The target is a nucleotide modification associated domain-containing protein from Bacillales.

Target sequence: MDKLILSRKGFDSSSGYGYSPYDPKTGNYIVLPIPEDKEKSRGFKYNELLLEDNYLEGMDAKNLRELIEDPLMGYSRKTLKIINDAIAHYDPVLGKSPWLTNGPAFGAFGQSESAAGHLRNHQVKEGSIFLFFSRFKPMKNRVHPLDPRGAWTEGAYYIYGWLKVGKVIDKSNKDELPALVREEHPHGSDEDFLRRENNTLYLAADKLFDNMDIPGCGYFPKLTNELLLSSELHKNKPSIWKVPSFFNEDDYRPTYLNVDKKLEERWLLCPDNEEFCFVQSTGRGQEYVSNLKDKSSQWLRSLFLNGDTF

Starting binder: MLTEDEIYDLLEKALRAYAEEKKAKGEKLDKEDLFDIADALREKHPEYTNYEEYGALVDFVYEDYYDN

In silico complex, binder last:
Amino acid sequence: MDKLILSRKGFDSSSGYGYSPYDPKTGNYIVLPIPEDKEKSRGFKYNELLLEDNYLEGMDAKNLRELIEDPLMGYSRKTLKIINDAIAHYDPVLGKSPWLTNGPAFGAFGQSESAAGHLRNHQVKEGSIFLFFSRFKPMKNRVHPLDPRGAWTEGAYYIYGWLKVGKVIDKSNKDELPALVREEHPHGSDEDFLRRENNTLYLAADKLFDNMDIPGCGYFPKLTNELLLSSELHKNKPSIWKVPSFFNEDDYRPTYLNVDKKLEERWLLCPDNEEFCFVQSTGRGQEYVSNLKDKSSQWLRSLFLNGDTF
Amino acid sequence: MLTEDEIYDLLEKALRAYAEEKKAKGEKLDKEDLFDIADALREKHPEYTNYEEYGALVDFVYEDYYDN
Repeated sequence: MDKLILSRKGFDSSSGYGYSPYDPKTGNYIVLPIPEDKEKSRGFKYNELLLEDNYLEGMDAKNLRELIEDPLMGYSRKTLKIINDAIAHYDPVLGKSPWLTNGPAFGAFGQSESAAGHLRNHQVKEGSIFLFFSRFKPMKNRVHPLDPRGAWTEGAYYIYGWLKVGKVIDKSNKDELPALVREEHPHGSDEDFLRRENNTLYLAADKLFDNMDIPGCGYFPKLTNELLLSSELHKNKPSIWKVPSFFNEDDYRPTYLNVDKKLEERWLLCPDNEEFCFVQSTGRGQEYVSNLKDKSSQWLRSLFLNGDTF
Repeated sequence: MLTEDEIYDLLEKALRAYAEEKKAKGEKLDKEDLFDIADALREKHPEYTNYEEYGALVDFVYEDYYDN
């Protein structure tokens, strides 16, 4: 059975000491790749990832390092210290980025160690679809359009990208890895990742759906209300999500969200609209694995119905 | 050697103990102090390197004490 995966990526409190930025006026956003130790990794430094001019309003940054260092962004001193010498772990790569003038444009996502084991143990393979999400924070002193009182000044969770798995690459078939991915993806080029027994690459399929002209991977062009995971009704708790109620059905309940002592405390029906429920997401794990069928397939397709260019 | 679950539990307990102390004193919780606590645990357990599995734990603790 094909799987639908919600995968956490980009800066977070454990990796980067902060969140990815967005412009609340336009919905434009930048996903910040997490920092890796330069002694263990190869790839782009933050100053080598070059930005489109004025992609976030009021920013005069030419690259990701200048963006993070801009006082308007308000990153902690820990963030500023770690990015100086770090390698940007640029993963996933979901085609051409809207915010970079350079950088890789292939379609690939990598995992290793226990996270890769989790995906394999839950049968994530060809035909499965990742939805990547991150916590996005408005620029310092700007308010979230859905939270004008500023409770979300520390950000909210959004889906930002997708990848349908066209091919799985592991040690048994690593010679089939495209040369560009081998050279430019961290899980293809970093000797530390290449030595890991669970190192796995998920290459994008050509198309997301057989009957629609949507590429197998991509970035949503803007953060929209349809991509918002955080519940606008739960002030100061972005970790409480509002999702379609089918996610709490036995056939769809994601991993990590199905192993609590009291599911009724984790999952609450929305009293005003039975098509939705609230869920307390977790601080543990990277991937929530659900089934891709019927209701989840219909919901996934609905994310692409509003005429956006992909 | 501790498992991933045991390290997660140790980290969460340390973060929450600090947050409870601040609440009991009527003091505002500082997220930078939570980062320092997480970093100290990582230094104490250098054999475990897969801290990306705890992606949002500091945030989840901070949220529970945001309005204290």

All structures and binding outcomes here were predicted by computation, and none was measured.

The first step, Y51->K with D67->A in the binder, was predicted to be strongly deleterious. K51 gained a backbone hydrogen bond to target S14, which the tyrosine had only grazed, and position 67 shifted from the edge of target N236 to pack on K237. Binder E53, in helix 3, lost its hydrogen bonds to target G285 and Q286, which may have outweighed those gains. The starting design remained the parent.

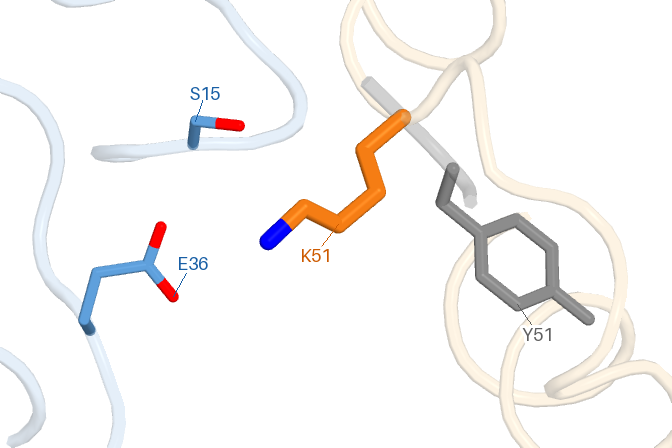
Y51->K near target S15 and E36, with the old side chain in gray, the new one in orange and target residues in blue. In every panel, a dashed line is a polar contact in that particular model; the description keeps to bonds found in a majority of the models.

D59->I with F60->N, both in helix 3, was predicted to bind far worse. D59 had hydrogen-bonded to target S13 and Y19 and formed a salt bridge with R135, while F60 had lain against target S239 and S281 to G283. The variant could not be placed reliably. Isoleucine cannot supply those polar bonds and asparagine offers less packing surface, so either replacement could have been responsible.

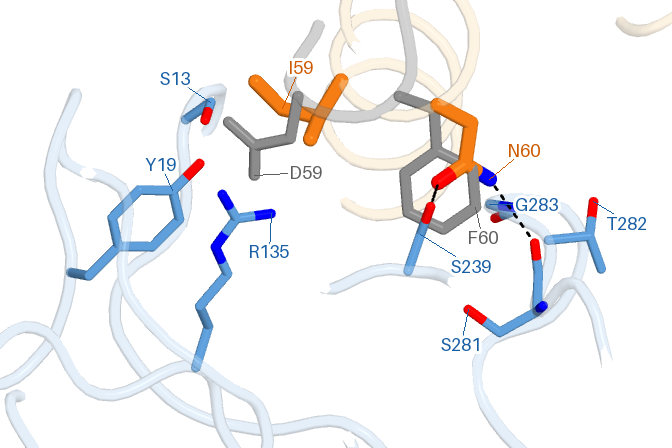
D59->I and F60->N with target S13, Y19, R135, S239 and S281 to G283.

N50->H with F60->T was expected to reduce affinity. In the loop before helix 3, H50 only brushed target S114, to which the asparagine had hydrogen-bonded. T60 made no lasting contact, probably because it was too short to reach the surface the phenyl ring had covered.

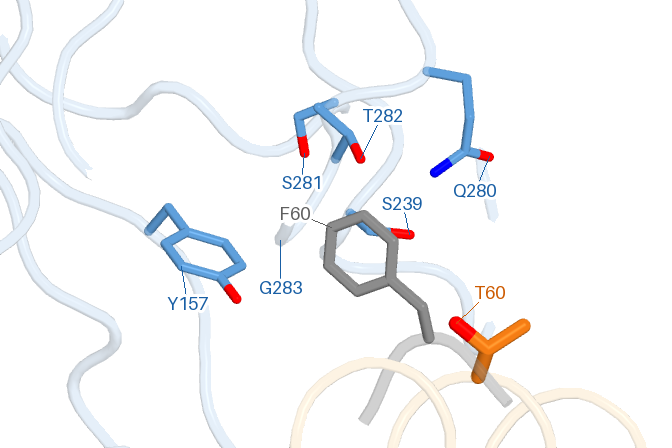
F60->T with target Y157, S239 and Q280 to G283.

Y8->F with E32->D was predicted to be deleterious. F8, in helix 1, packed on target R284 as the tyrosine had. In helix 2, E32 had skimmed target S76 and K78, whereas the shorter D32 formed a salt bridge with R77. These contacts did not explain the decline.

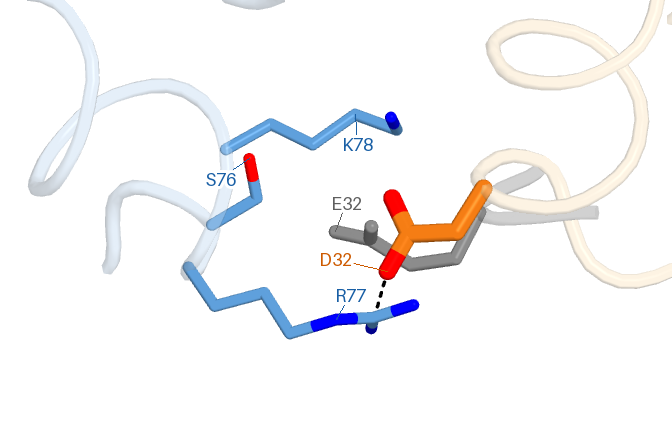
E32->D beside target S76, R77 and K78.

Y8->F with Y51->K was predicted to bind better, and this design became the parent. F8 packed on target G283 as well as R284, suggesting that the ring needed no hydroxyl there. K51 only skirted target S14, S15 and Y17. Both replacements had appeared in losing pairs, which cast suspicion on their earlier partners, D67->A and E32->D, although neither was tested alone.

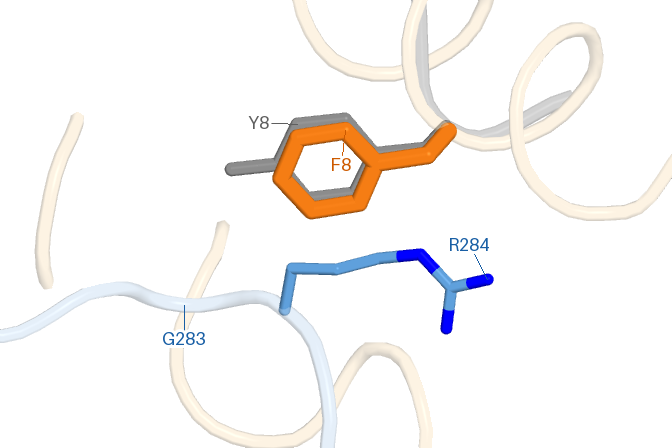
Y8->F beside target G283 and R284.

N50->R with F60->Q was expected to reduce affinity sharply. R50 hydrogen-bonded to target S114 and Y256, where the parent's asparagine made only glancing contacts, and Q60 bonded to the backbone of target G283. However, the packing of F60 was gone, as was the salt bridge from binder E4 to target R284. New hydrogen bonds apparently could not make up for these losses.

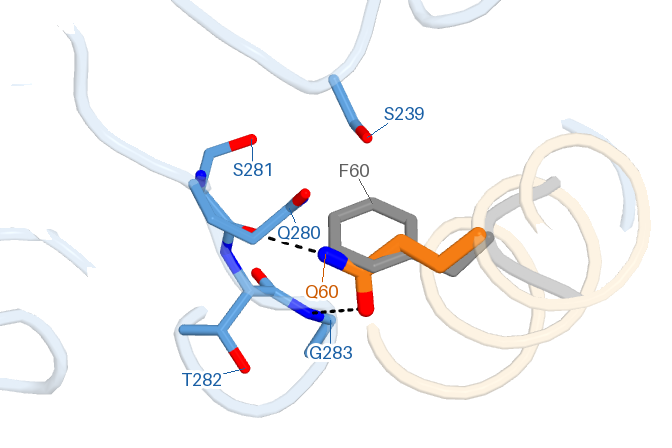
F60->Q with target S239 and Q280 to G283.

Y54->S with G55->H, in helix 3, was predicted to be strongly deleterious. S54 kept the backbone bond to target S14 but gave up the ring's packing on R284. G55 had bonded through its backbone to target S13 and S14, while H55 instead engaged R8, G285 and Q286. Binder E53 also lost its bonds to target G285 and Q286. A bulky side chain in place of glycine may have disturbed the close approach of the helix.

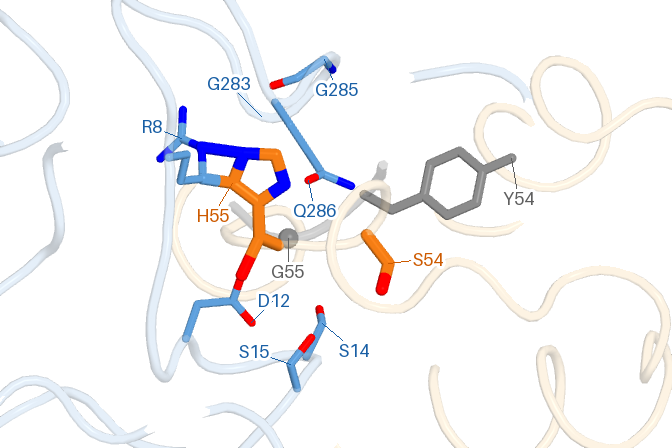
Y54->S and G55->H among target R8, D12, S14, S15, G283, G285 and Q286.

E53->V with Y54->F was predicted to bind much worse, and no dependable binding mode emerged. E53 had formed a salt bridge with target R284 and hydrogen bonds with G285 and Q286. Valine lacks the charge and favors helices less than glutamate, making it a plausible cause, though Y54 lost its hydroxyl at the same time.

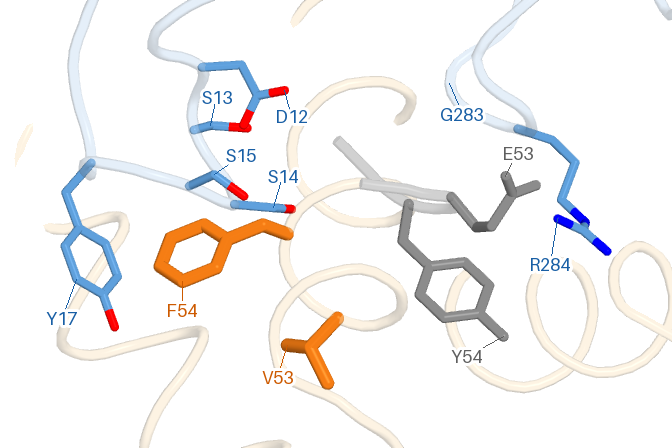
E53->V and Y54->F, laid onto the parent's pose, near target D12 to S15, Y17, G283 and R284.

F8->Q with E52->R was predicted to be deleterious. Q8 still packed on target R284 but no longer on G283. R52, in helix 3, retained the glutamate's packing on target I34 and Q286 and added a backbone bond to Q286. Target R284 traded its salt bridges with binder E4, D5 and E53 for ones with D9 and E12, an arrangement that may have suited it less well.

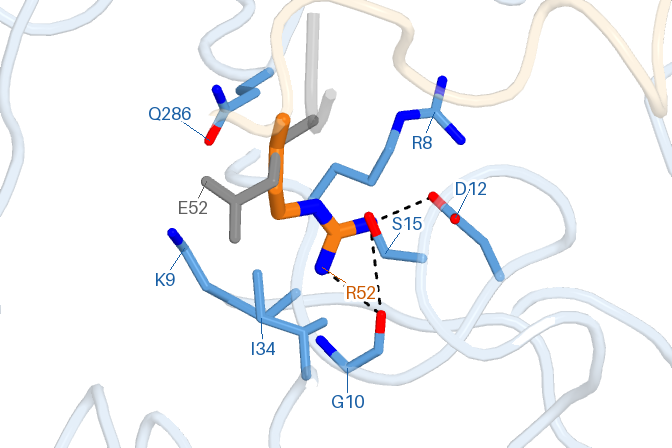
E52->R among target R8, K9, G10, D12, S15, I34 and Q286.

F35->I with Y54->F was expected to enhance affinity, and both replacements passed into the new parent. I35, in helix 2, packed on target S13, Y17 and K78 just as the phenylalanine had, so an aliphatic side chain seemed sufficient. F54 lost the contact with target R284 and only grazed S14, while binder K31 gained a hydrogen bond to target S13 and binder T49 packed on target E113. The source of the gain was unclear, but the tolerance of F54 pointed to E53->V as the earlier problem.

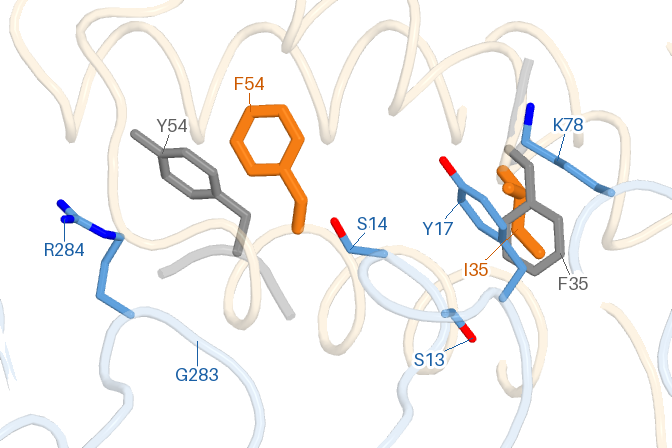
F35->I and Y54->F with target S13, S14, Y17, K78, G283 and R284.

E52->Q with F60->H was predicted to be beneficial and gave the next parent. E52 had only packed on target Q286, whereas Q52 hydrogen-bonded to Q286, D12 and the backbone of G10. An amide can donate hydrogen bonds and avoids repelling target D12, which may explain the fit. H60 packed on target S239 and T282, where F60 had most recently touched Q280 and T282. Unlike asparagine, threonine and glutamine, histidine preserved an aromatic ring here, although its own contribution was not isolated.

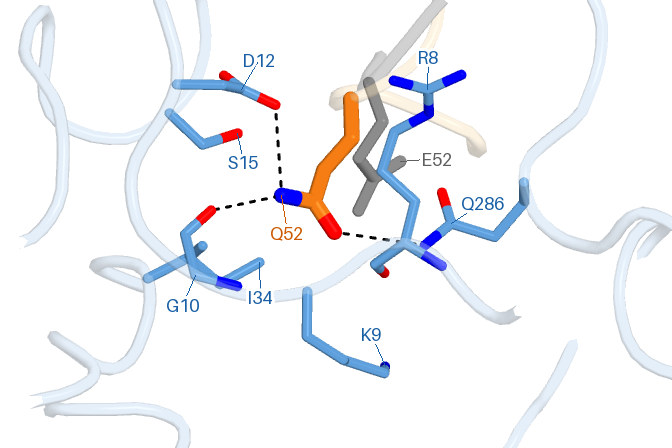
E52->Q among target R8, K9, G10, D12, S15, I34 and Q286.

F8->T with E53->K was predicted to bind worse. T8 retained contact with target R284 but not G283. E53 had packed along target G283 to G285, paired with R284 and bonded to the backbone of G285 and Q286. K53 exchanged all this for a hydrogen bond to target S114, consistent with a positive charge being unwelcome beside the arginine.

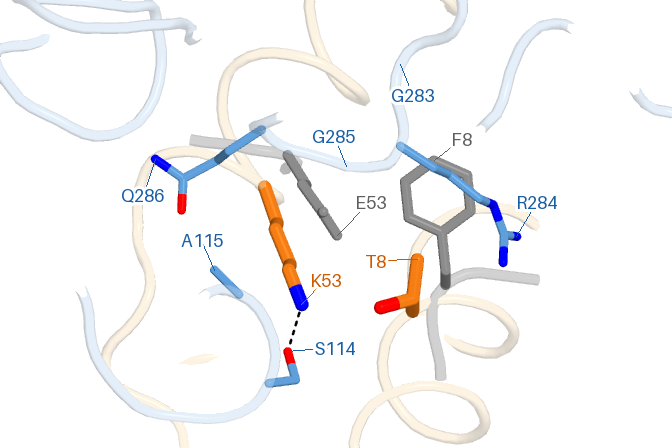
F8->T and E53->K with target S114, A115 and G283 to Q286.

E53->P with D59->K was expected to reduce affinity greatly, and the binder's position became uncertain. Proline removed the acid that paired with target R284 and could have distorted helix 3. Lysine put a positive charge where D59 had engaged target R135, S13 and Y19. Either might have been enough.

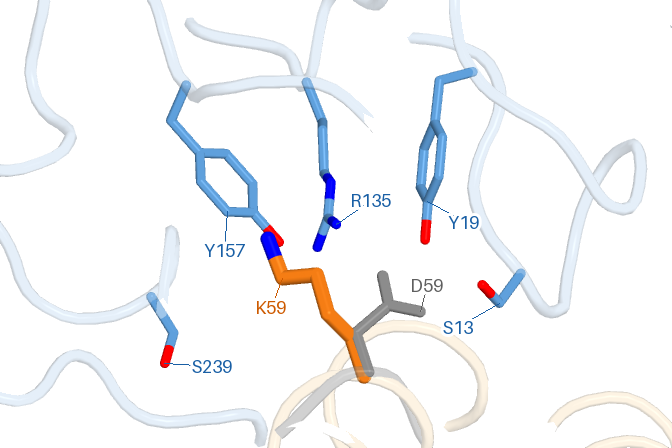
D59->K, laid onto the parent's pose, with target S13, Y19, R135, Y157 and S239.

R42->M with D67->E was predicted to be roughly neutral, and the parent was retained. R42, in helix 2, had only brushed target S14, and D67, near the binder's C-terminus, had hydrogen-bonded to target N236. Neither new residue held a stable contact, suggesting that those interactions contributed little.

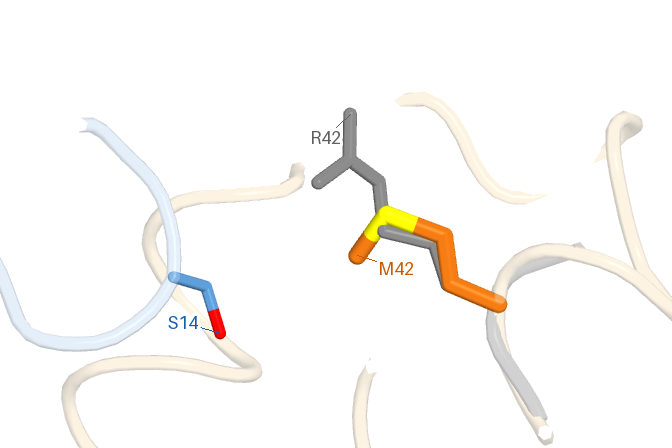
R42->M near target S14.

The best design carried Y8->F, F35->I, Y51->K, E52->Q, Y54->F and F60->H. It was predicted to bind far better than the start, with a confidently modelled interface.

Final binder: MLTEDEIFDLLEKALRAYAEEKKAKGEKLDKEDLIDIADALREKHPEYTNKQEFGALVDHVYEDYYDN

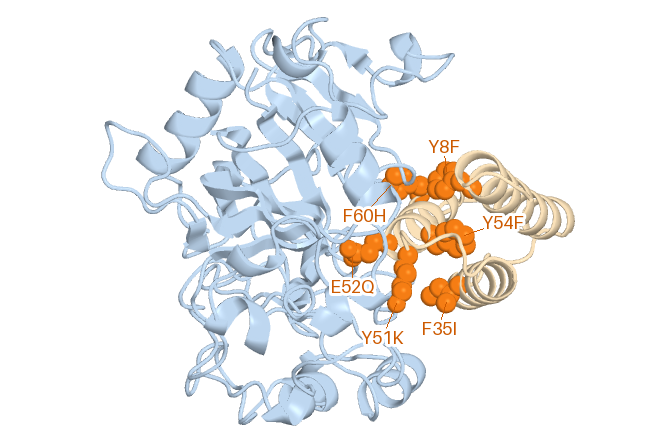
The final complex, with the target in pale blue, the binder in pale orange and side chains that differ from the start as orange spheres.

The predictions favor a binder that meets this target's basic residues with acids, chiefly along helix 3. Binder E53 paired with target R284, supported by E4 and D5, and binder D59 joined target R135, S13 and Y19. Every pair that replaced E53 or D59 fared worse. The modelled interface also drew on binder E63 and D64 at target R135 and K237, and on binder D36 and D39 at target K78, though these positions were never varied.

Around those charges, the predictions favor phenylalanine at binder position 8 against target G283 and R284, a neutral amide at 52 by target G10, D12 and Q286, and an aromatic ring at 60 by target S239 and T282. Isoleucine at 35 and phenylalanine at 54 were accommodated, glycine appeared the safer choice at 55, and 42 and 67 tolerated the replacements tried. Because replacements came in pairs, these preferences remain inferences. They argue against positive charge at 52, 53 or 59, removing the acid at 53 or 59, bulk at 55, and trading the ring at 8 or 60 for a non-aromatic polar side chain.